# Swapping side chains on a nanobody against a sigma factor domain protein

An aspartate on a short helical stretch of the target sat right beneath the starting nanobody's CDR3, accepting hydrogen bonds from the loop's backbone. It belongs to an RNA polymerase sigma factor 70 region 4 type 2 domain-containing protein from Micromonospora globispora, and the sequence used here may be just one domain of it. Every structure and binding verdict below came from computation, not from experiment.

Target: MTYEEALDLLPVRYAQALHLRRLGCDEQAIAAELAVEPAAVGPMLQLAEAKLARLLAEPAEVAPSEGRGLQSPPEV

Starting nanobody: QVQLQESGGGLVQAGGSLRLSCAASGRTFSISGMGWFRQAPGKEREFVATIILSDGRTYYTDSVKGRFTISRDNAKNTVYLQMNSLKPDDTAVYYCAATLAFGRGAISEERVLYWGQGTQVTVSS

This is the structural model for those sequences.
């Protein structure tokens, strides 16, 4: 799935934090916008990135065969 | 914070047209999309149309495709909903929504960060 599709699947507060960070907001500005403590922003962003990474990896199917012989990625 | 000011609603005969406007002000950098929802009497509020502010991509609910067009005036932070070929079933309160949506089609209400007050559209037969 695309990055944009993955952002749309995140809980909205996590997506909001990531959006503000991409715009260049520092943690204090993000905290003000989200109405959270500044100290919570770092952990929130780390968790948001972890959730995003899982979505982008998309483990929706059984692992492909182990690569018989000459490899062949399933596709590009 | 973002404030949304809607205008353009009213009474129109079936087959007619209306154009809704929604002006956004305040901290508009914090939103990524704008769109319209509607609520007919006795029904749940439903998604109508959205536009992604970064690139102008649009999405419409099936019942309005080909009849409604969402557009944006970047200079004014304003979006429009041009509604053509109106039917009595389009009668509803229309709400402007400022959203956090990036690439999905229809937008769930969980993604709406700010709502307008709503404007009534009434389509008579």
């Amino acid at each position: 799935m695309t990055y944009e599709e993955a952002l749309d699947l995140l809980p909205v507060r996590y997506a909001q934090a990531l959006h503000l960070r991409r715009l260049g907001c520092d943690e204090q500005a993000i905290a003000a916008e989200l109405a959270v403590e500044p100290a919570a922003v770092g952990p929130m962003l780390q968790l948001a990135e972890a959730k995003l990474a899982r979505l982008l990896a998309e483990p929706a199917e059984v692992a492909p065969s182990e690569g018989r012989g000459l490899q062949s990625p399933p596709e590009v | 914070q973002v404030q949304l000011q809607e205008s353009g609603g009213g009474l129109v005969q079936a087959g007619g047209s209306l154009r809704l406007s929604c002006a956004a002000s305040g901290r508009t950098f914090s939103i990524s999309g704008m769109g319209w929802f509607r609520q007919a009497p006795g029904k749940e509020r439903e998604f109508v149309a959205t536009i992604i502010l970064s690139d102008g991509r649009t999405y419409y609910t099936d019942s309005v495709k080909g009849r409604f067009t969402i557009s944006r005036d970047n200079a004014k932070n304003t979006v429009y909903l041009q509604m053509n070929s109106l039917k009595p079933d389009d009668t509803a309160v229309y709400y402007c929504a400022a959203t956090l949506a990036f690439g999905r089609g229809a937008i769930s209400e969980e993604r709406v960060l700010y709502w307008g007050q709503g404007t009534q559209v009434t389509v008579s037969s």

Residues are numbered sequentially along each chain, without an antibody numbering scheme.

The aspartate is the target's Asp8. Around it, the binder's Phe102 lay against the target's Glu4, Leu7 and His19, Leu100 covered Val12, Ala15, Gln16 and His19, and Arg111 hydrogen bonded to the target's backbone. In CDR1, Phe29 rested on the target's Leu20, Leu23 and Cys25, while Arg27 and Ser30 engaged Glu33. CDR2 placed Asp55 and Arg57 near the target's Glu4.

In each round, a script made one or more swaps in the template, meaning the best design so far, and the variant was compared with it.

## Round 1: F102S

Putting serine at CDR3 position 102 was predicted to be neutral. The phenylalanine's ring contacts with the target's Glu4, Leu7 and His19 disappeared, leaving Ser102 with a hydrogen bond to Asp8. Elsewhere, the binder's Leu113 reached the target's Val12 and Arg13, and Tyr114 bonded to Gln16, although Leu100 lost Val12. The new contacts may have offset the missing ring. The template stayed unchanged.

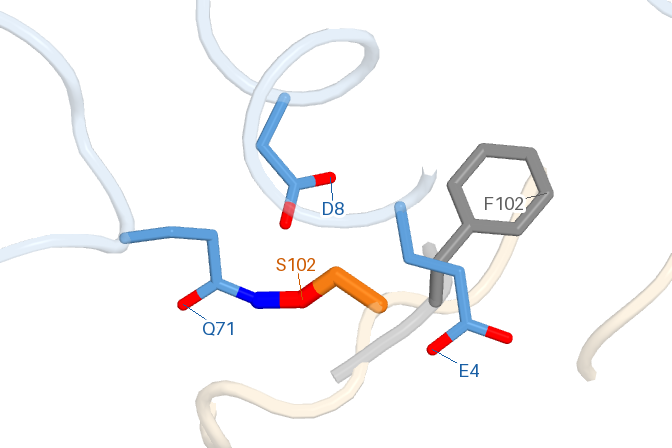
F102S near the target's Glu4, Asp8 and Gln71, with the old binder laid onto the new pose, the old side chain gray, the new one orange and target residues blue. Each close-up shows one of several predicted models, with close polar atoms joined by dashes; some don't hold up in repeat predictions, and the text doesn't count them.

## Round 2: A101Q + F102L + Y114M

These CDR3 swaps together were predicted to impair binding. Ala101 had only grazed the target's Asp8, and Tyr114 had only grazed Glu33, whereas Phe102 was well engaged. Leucine keeps the hydrophobic character but lacks a flat ring, and glutamine needs more room than alanine. The variant could not be placed reliably on the target, so no single swap could be blamed. All were dropped.

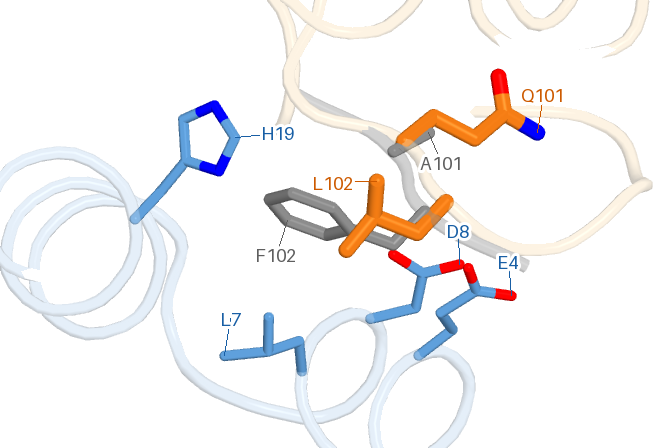
F102L and A101Q beside the target's Glu4, Leu7, Asp8 and His19.

## Round 3: R111I

With isoleucine at CDR3 position 111, predicted affinity was lower. Arg111 had lain against the target's Asp8 and Val12 while donating hydrogen bonds to the backbone of Leu7, Asp8 and Leu10. Carbonyls exposed where a helix gives way to a loop suit a long, positively charged donor. Isoleucine's side chain cannot make such bonds, which probably explains why no dependable pose emerged. Arginine stayed.

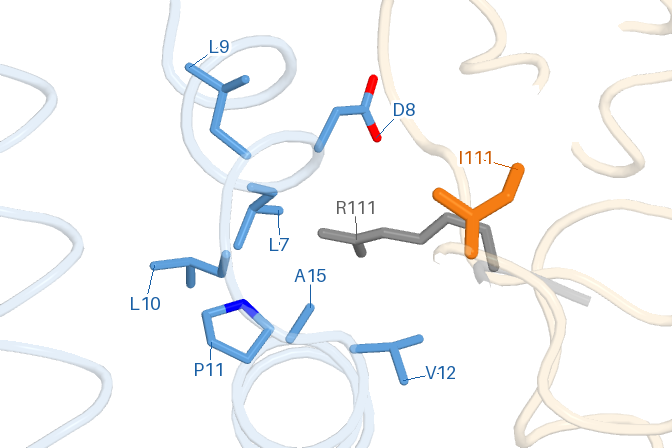
R111I next to the target's Leu7 through Val12 and Ala15.

## Round 4: S32G + R57H + L100Y

This combination, with a swap in each CDR, was predicted to be strongly deleterious. Ser32 had brushed the target's His19, Arg57 had formed a salt bridge with Glu4, and Leu100 had fitted against the helix face from Val12 to His19. Histidine is shorter than arginine and mostly uncharged, and tyrosine may be too large for leucine's spot. With no trustworthy pose, those remained guesses, and the set was discarded.

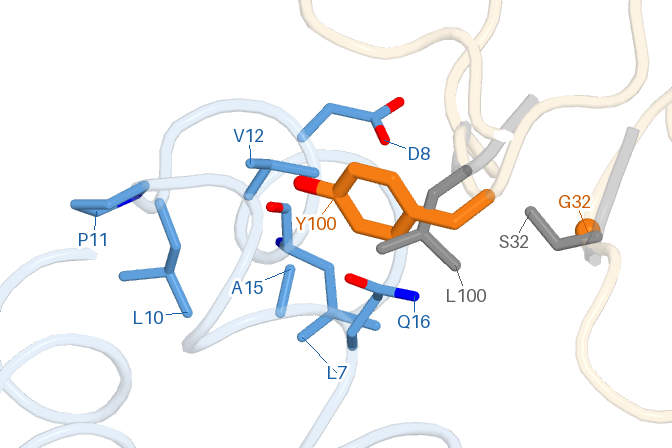
L100Y and S32G with the target's Leu7, Asp8, Leu10, Pro11, Val12, Ala15 and Gln16.

## Round 5: L113F

Phenylalanine at position 113, late in CDR3, was predicted to bind worse. Leu113 had leaned on the target's Gln16, and the variant gave no convincing placement. A rigid ring may have been harder to accommodate against that helix than a smaller aliphatic side chain. The template kept its leucine.

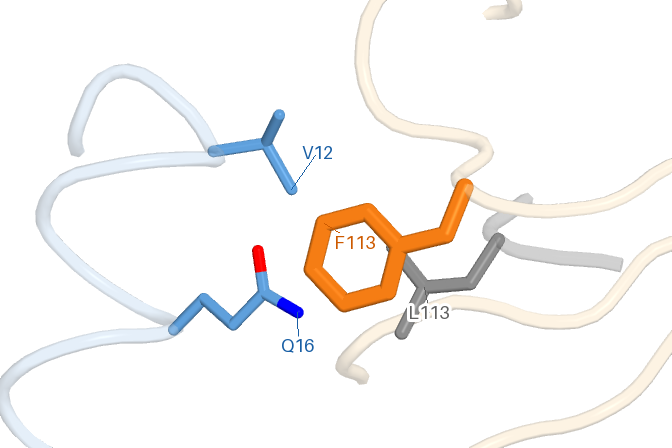
L113F beside the target's Val12 and Gln16.

## Round 6: S32G + I107G + E109A

Trimming one CDR1 side chain and two in CDR3 gave a variant that underperformed in silico. Ser32's faint contact with the target's His19 vanished, while positions 107 and 109 had no lasting target contact before or after. Nearby, the binder's Phe29 lost Leu20 and Ser30 no longer nestled against Glu33. Glycines make loops more flexible, so looser loops are a plausible cause. None of these swaps was kept.

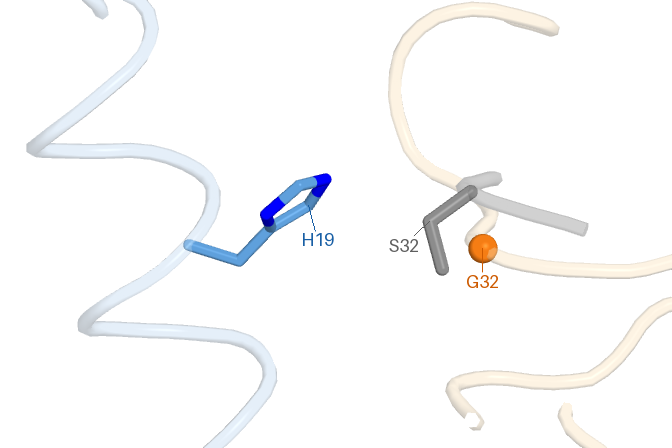
S32G near the target's His19.

## Round 7: S32P

Proline at CDR1 position 32 was predicted to improve binding. Where serine had hardly reached the target's His19, Pro32 sat against it, and the backbone of the binder's Ser30 gained a hydrogen bond to the same histidine. There were losses too: Leu100 left His19, Leu113 left Gln16, and Ser30 retained only its hydrogen bond with Glu33. Proline offers a small nonpolar surface and restricts the backbone, and either could have helped CDR1 settle. S32P entered the template.

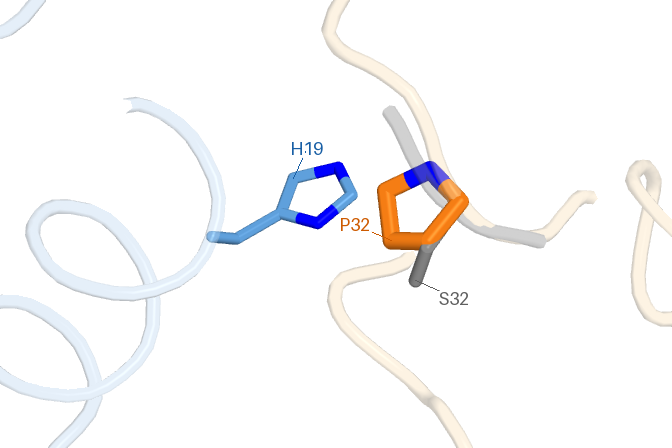
S32P near the target's His19.

## Round 8: S30N + L100R + F102Y

Predicted affinity was much lower with this CDR1 swap and CDR3 pair. In the template, Ser30 bonded to the target's His19 and Glu33, Leu100 covered Val12, Ala15 and Gln16, and Phe102 lay among Glu4, Leu7 and His19. Arginine brought a charge to a largely nonpolar contact, and tyrosine added a hydroxyl to the ring. The pose became too uncertain to separate their effects from asparagine's, and the template stood.

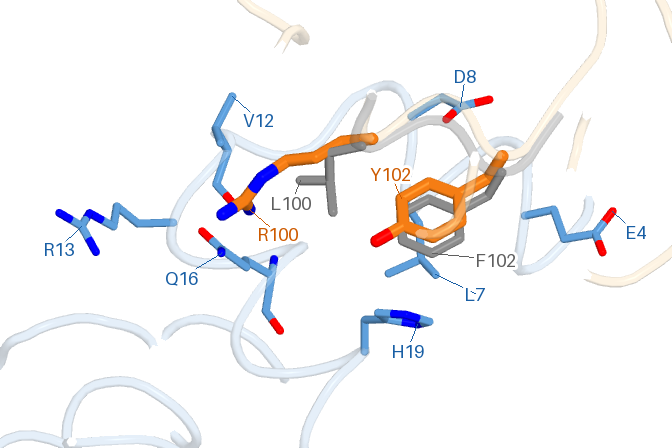
F102Y and L100R, with the variant laid onto the earlier design's pose, among the target's Glu4, Leu7, Asp8, Val12, Arg13, Gln16 and His19.

## Round 9: S30H

Histidine at CDR1 position 30 was predicted to be neutral. It preserved serine's hydrogen bond to the target's Glu33 and the backbone bond to His19, and its ring added contact with Leu20 and Glu33. There was evidently room for a larger polar residue, but the extra surface brought no clear computed gain. Serine remained.

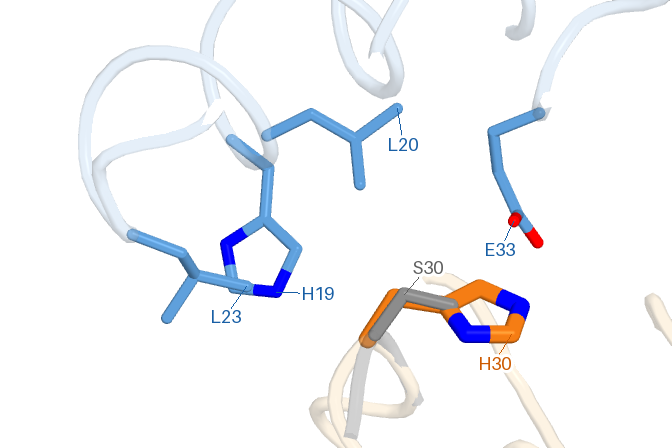
S30H among the target's His19, Leu20, Leu23 and Glu33.

## Round 10: I52L

Exchanging isoleucine for leucine at CDR2 position 52 was predicted to be beneficial. Neither residue made a persistent contact with the target, so the contacts did not explain the result. Moving the side chain's branch point might have altered how the binder's own loops fitted together. I52L joined S32P in the template.

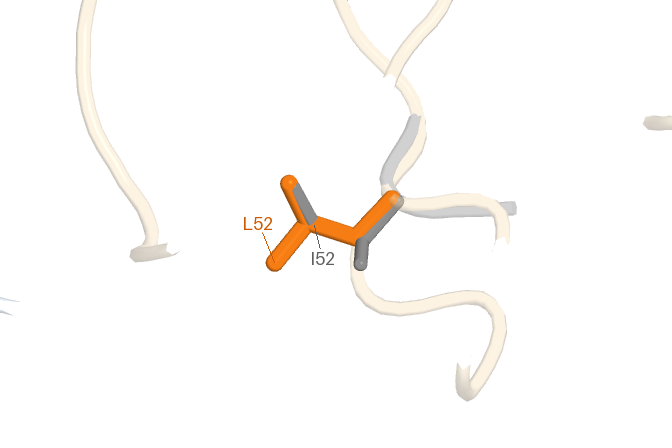
I52L, with the old binder laid onto the new pose and no target residue close enough to draw.

## Round 11: S30H

In the template carrying Leu52, the same CDR1 histidine left predicted affinity about level. His30 again maintained the bonds to the target's His19 and Glu33. Its ring lay against Glu33, this time without reaching Leu20. Both serine and histidine can hydrogen bond to a carboxylate, which may be why they looked interchangeable. The swap was not adopted.

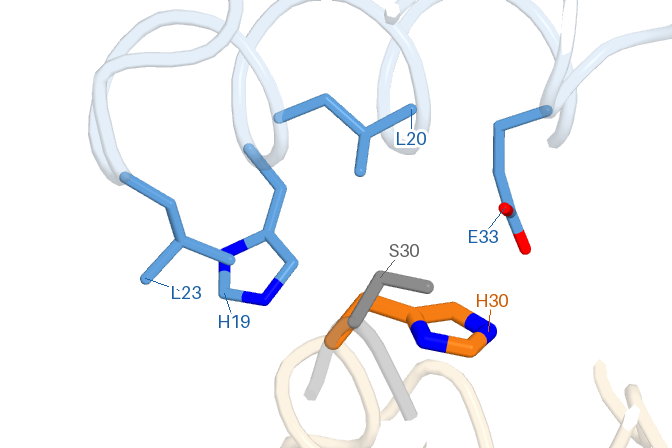
S30H beside the target's His19, Leu20, Leu23 and Glu33.

## Round 12: R111Y

Tyrosine at CDR3 position 111 was predicted to bind far worse. In this template, Arg111 formed a salt bridge with the target's Asp8 on top of its backbone bonds and its contact with Val12. A tyrosine hydroxyl can donate a hydrogen bond, but it cannot reproduce a guanidinium group's charge or spread of donors. As with isoleucine, no reliable pose was found, suggesting that bulk is no substitute for that polar network. Arg111 was retained.

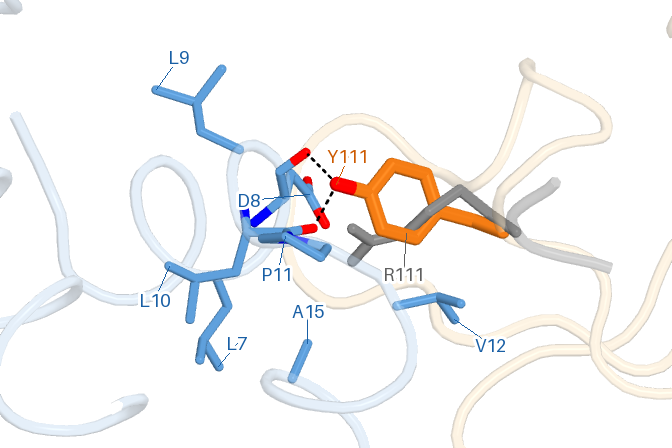
R111Y next to the target's Leu7 through Val12 and Ala15.

## Round 13: F102S

Serine at CDR3 position 102, now alongside Pro32 and Leu52, was predicted to be strongly deleterious. It removed the ring that lay against the target's Glu4, Leu7 and His19, and the variant had no credible placement. The same swap had been neutral in round 1, when other contacts shifted. Perhaps the updated binder could no longer compensate in that way. Tolerance in one background did not carry over to another, and Phe102 stayed.

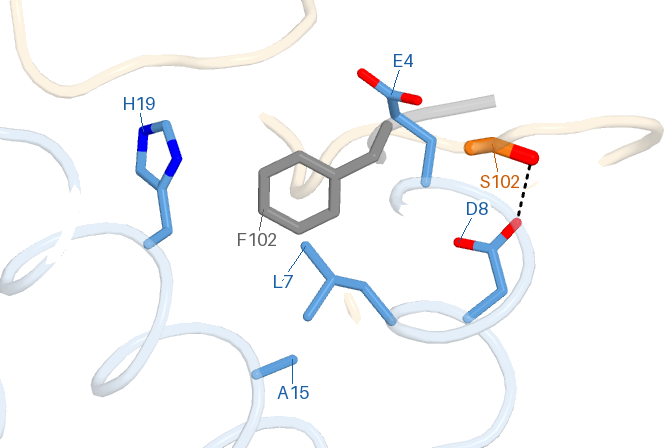
F102S with the target's Glu4, Leu7, Asp8, Ala15 and His19.

## Round 14: R27S

Shortening the arginine at CDR1 position 27 to serine made little difference to predicted binding. The salt bridge with the target's Glu33 was lost, as was the hydrogen bond from the binder's Ser30 to that glutamate. Charge pairs at the edge of an interface compete with water and often contribute little, which could apply here. With nothing gained, the template kept Arg27.

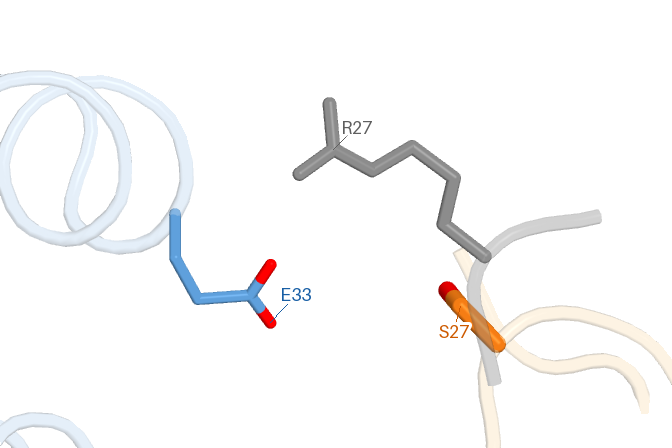
R27S near the target's Glu33.

## Round 15: S30H + G105A + I107S

Pairing the CDR1 histidine with two CDR3 swaps was predicted to be neutral. His30 kept the bonds to the target's His19 and Glu33 and touched Leu20. Unlike glycine, Ala105 met the target's Asp8 and made a backbone hydrogen bond to it, as did the neighboring Arg104. Position 107 stayed clear of the target. The binder's Leu100 regained His19 and Leu113 regained Gln16, while Pro32 lost His19. A busier interface did not translate into a computed advantage, so the template was unchanged.

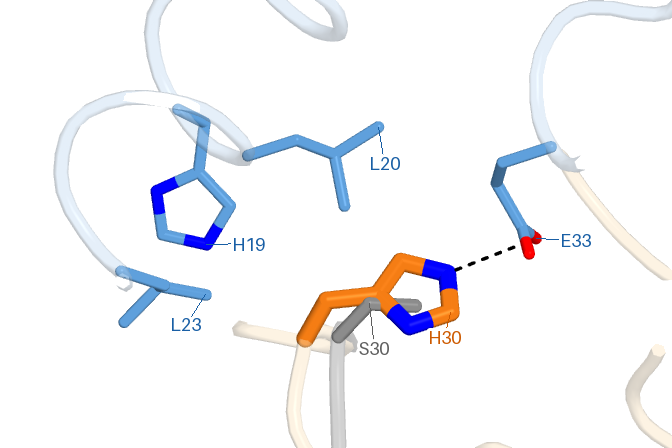
S30H with the target's His19, Leu20, Leu23 and Glu33.

## Round 16: S30H + T99I + G105A

This set, again spanning CDR1 and CDR3, outperformed the template in silico. His30 now hydrogen bonded to the target's Gln16 instead of Glu33, held the backbone bond to His19, and lay against Leu20 and Glu33. Ala105 touched Asp8. Ile99, like the threonine before it, had no lasting contact with the target.

The binder's Gln1 also gained a backbone bond to Glu33, Leu100 reached His19, and Phe102 pressed against Asp8. Pro32 lost His19, and CDR2 gave up both the Arg57 salt bridge with Glu4 and the unfavorable closeness of Asp55 to that glutamate.

The contrast with round 15 hints that Ile99 helped shape CDR3, but that round also included I107S, and T99I was never tested alone. The gain belonged to the combination, and all three swaps were carried forward.

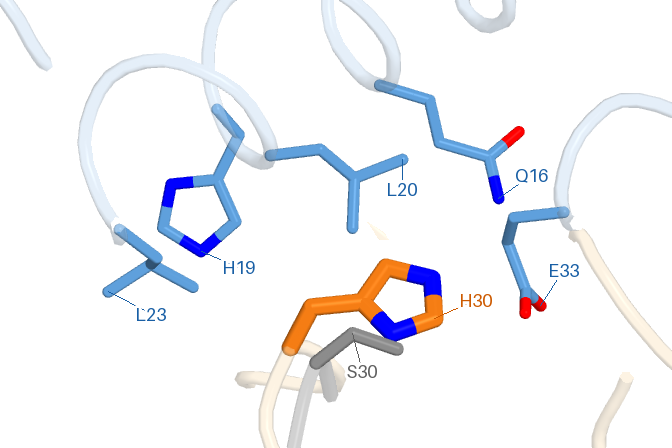
S30H among the target's Gln16, His19, Leu20, Leu23 and Glu33.

## Round 17: A101N

Asparagine at CDR3 position 101 was predicted to impair binding. Like alanine, it only skimmed the target's Asp8. The differences lay elsewhere: the binder's Leu100 lost His19, Gln1 lost its backbone bond to Glu33, and His30 switched from Gln16 back to Glu33. A larger polar residue between Leu100 and Phe102 may have nudged the binder without adding anything useful. Alanine was kept.

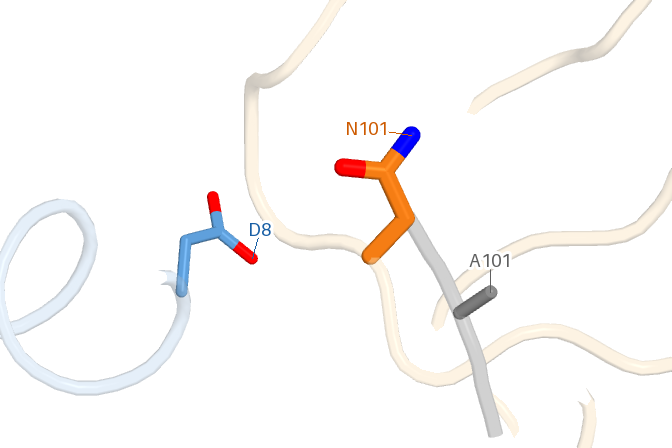
A101N near the target's Asp8.

## Round 18: L113I

Predicted affinity was essentially unchanged with isoleucine at CDR3 position 113. In this template, Leu113 touched the target's Val12 and Gln16 and made a backbone bond to Arg13. Ile113 kept only the Gln16 contact, while the binder's Gln1 picked up a bond to the target's Ala32 backbone. Taken with round 5, this suggests that the position accepts a similarly sized aliphatic residue more readily than a ring. Leucine stayed in the template.

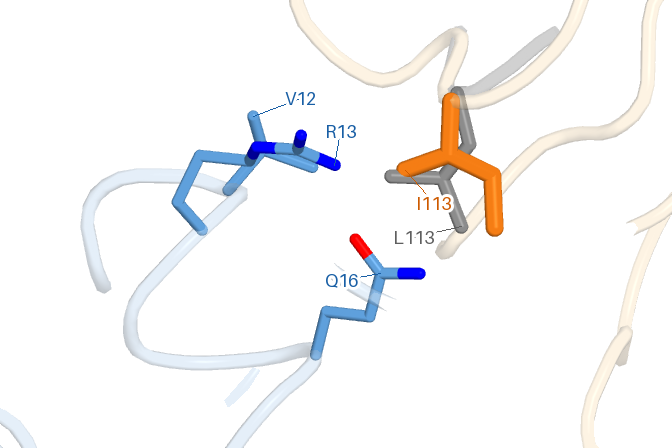
L113I beside the target's Val12, Arg13 and Gln16.

## Round 19: F102Y

On its own, tyrosine at CDR3 position 102 was predicted to bind much worse. The ring still lay against the target's Glu4, Leu7 and Asp8, and the backbone bond to Asp8 survived, but the nonpolar contact with His19 became a hydrogen bond. Elsewhere, the binder's Phe29 lost Leu20, His30 lost Gln16, and Leu113 lost Val12. Making room for the hydroxyl may have shifted the binder enough to cost more than the new bond was worth. The swap was dropped.

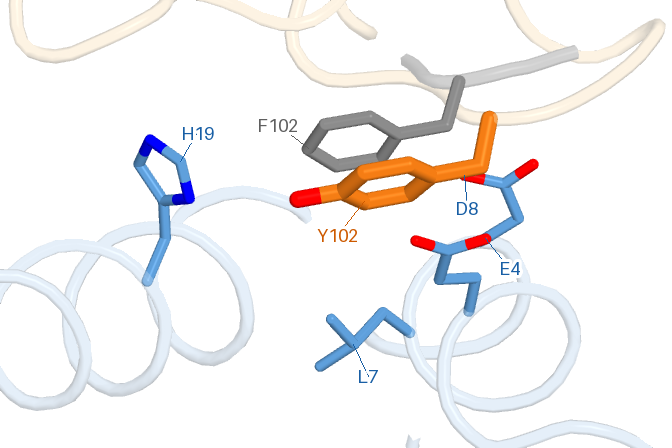
F102Y among the target's Glu4, Leu7, Asp8 and His19.

## The final design

The best design was the round 16 template, S30H + S32P + I52L + T99I + G105A. It was predicted to bind far better than the starting nanobody, though its modelled interface was only moderately confident.

Final nanobody: QVQLQESGGGLVQAGGSLRLSCAASGRTFHIPGMGWFRQAPGKEREFVATILLSDGRTYYTDSVKGRFTISRDNAKNTVYLQMNSLKPDDTAVYYCAAILAFGRAAISEERVLYWGQGTQVTVSS

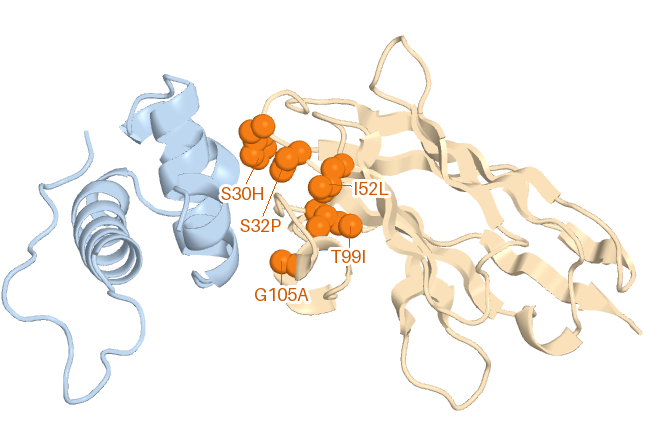
The whole final complex, with the target pale blue, the binder pale orange and the side chains that differ from the start shown as orange spheres.

## What this target wants

The predictions favor a CDR3 built around the target's Asp8, with backbone hydrogen bonds from the binder's positions 102 and 103. They favor arginine at 111 to engage the backbone of the target's Leu7, Asp8 and Leu10. Phenylalanine is the safest choice at 102: tyrosine fared badly, and serine was tolerated only in the starting background.

Along the helix from the target's Val12 to His19, the predictions favor moderate aliphatic side chains, with leucine or isoleucine at the binder's 113 and leucine at 100. Larger or charged replacements for Leu100 appeared only in combinations, all of which did poorly. Alanine suited 101 better than asparagine.

In CDR1, the models favor proline at 32 and accept serine or histidine at 30. The binder's Phe29 covered the target's Leu20, Leu23 and Cys25 but was never varied, while the Arg27 salt bridge looked dispensable. Away from the contact surface, leucine was preferred at 52, and Ile99 and Ala105 earned support only together with His30.

The predictions argue against replacing Arg111, adding a hydroxyl at 102, putting a ring at 113, or trimming several loop residues at once. They also caution against judging a swap by its new contacts, since the added hydrogen bond from Tyr102 came with a large drop in computed binding.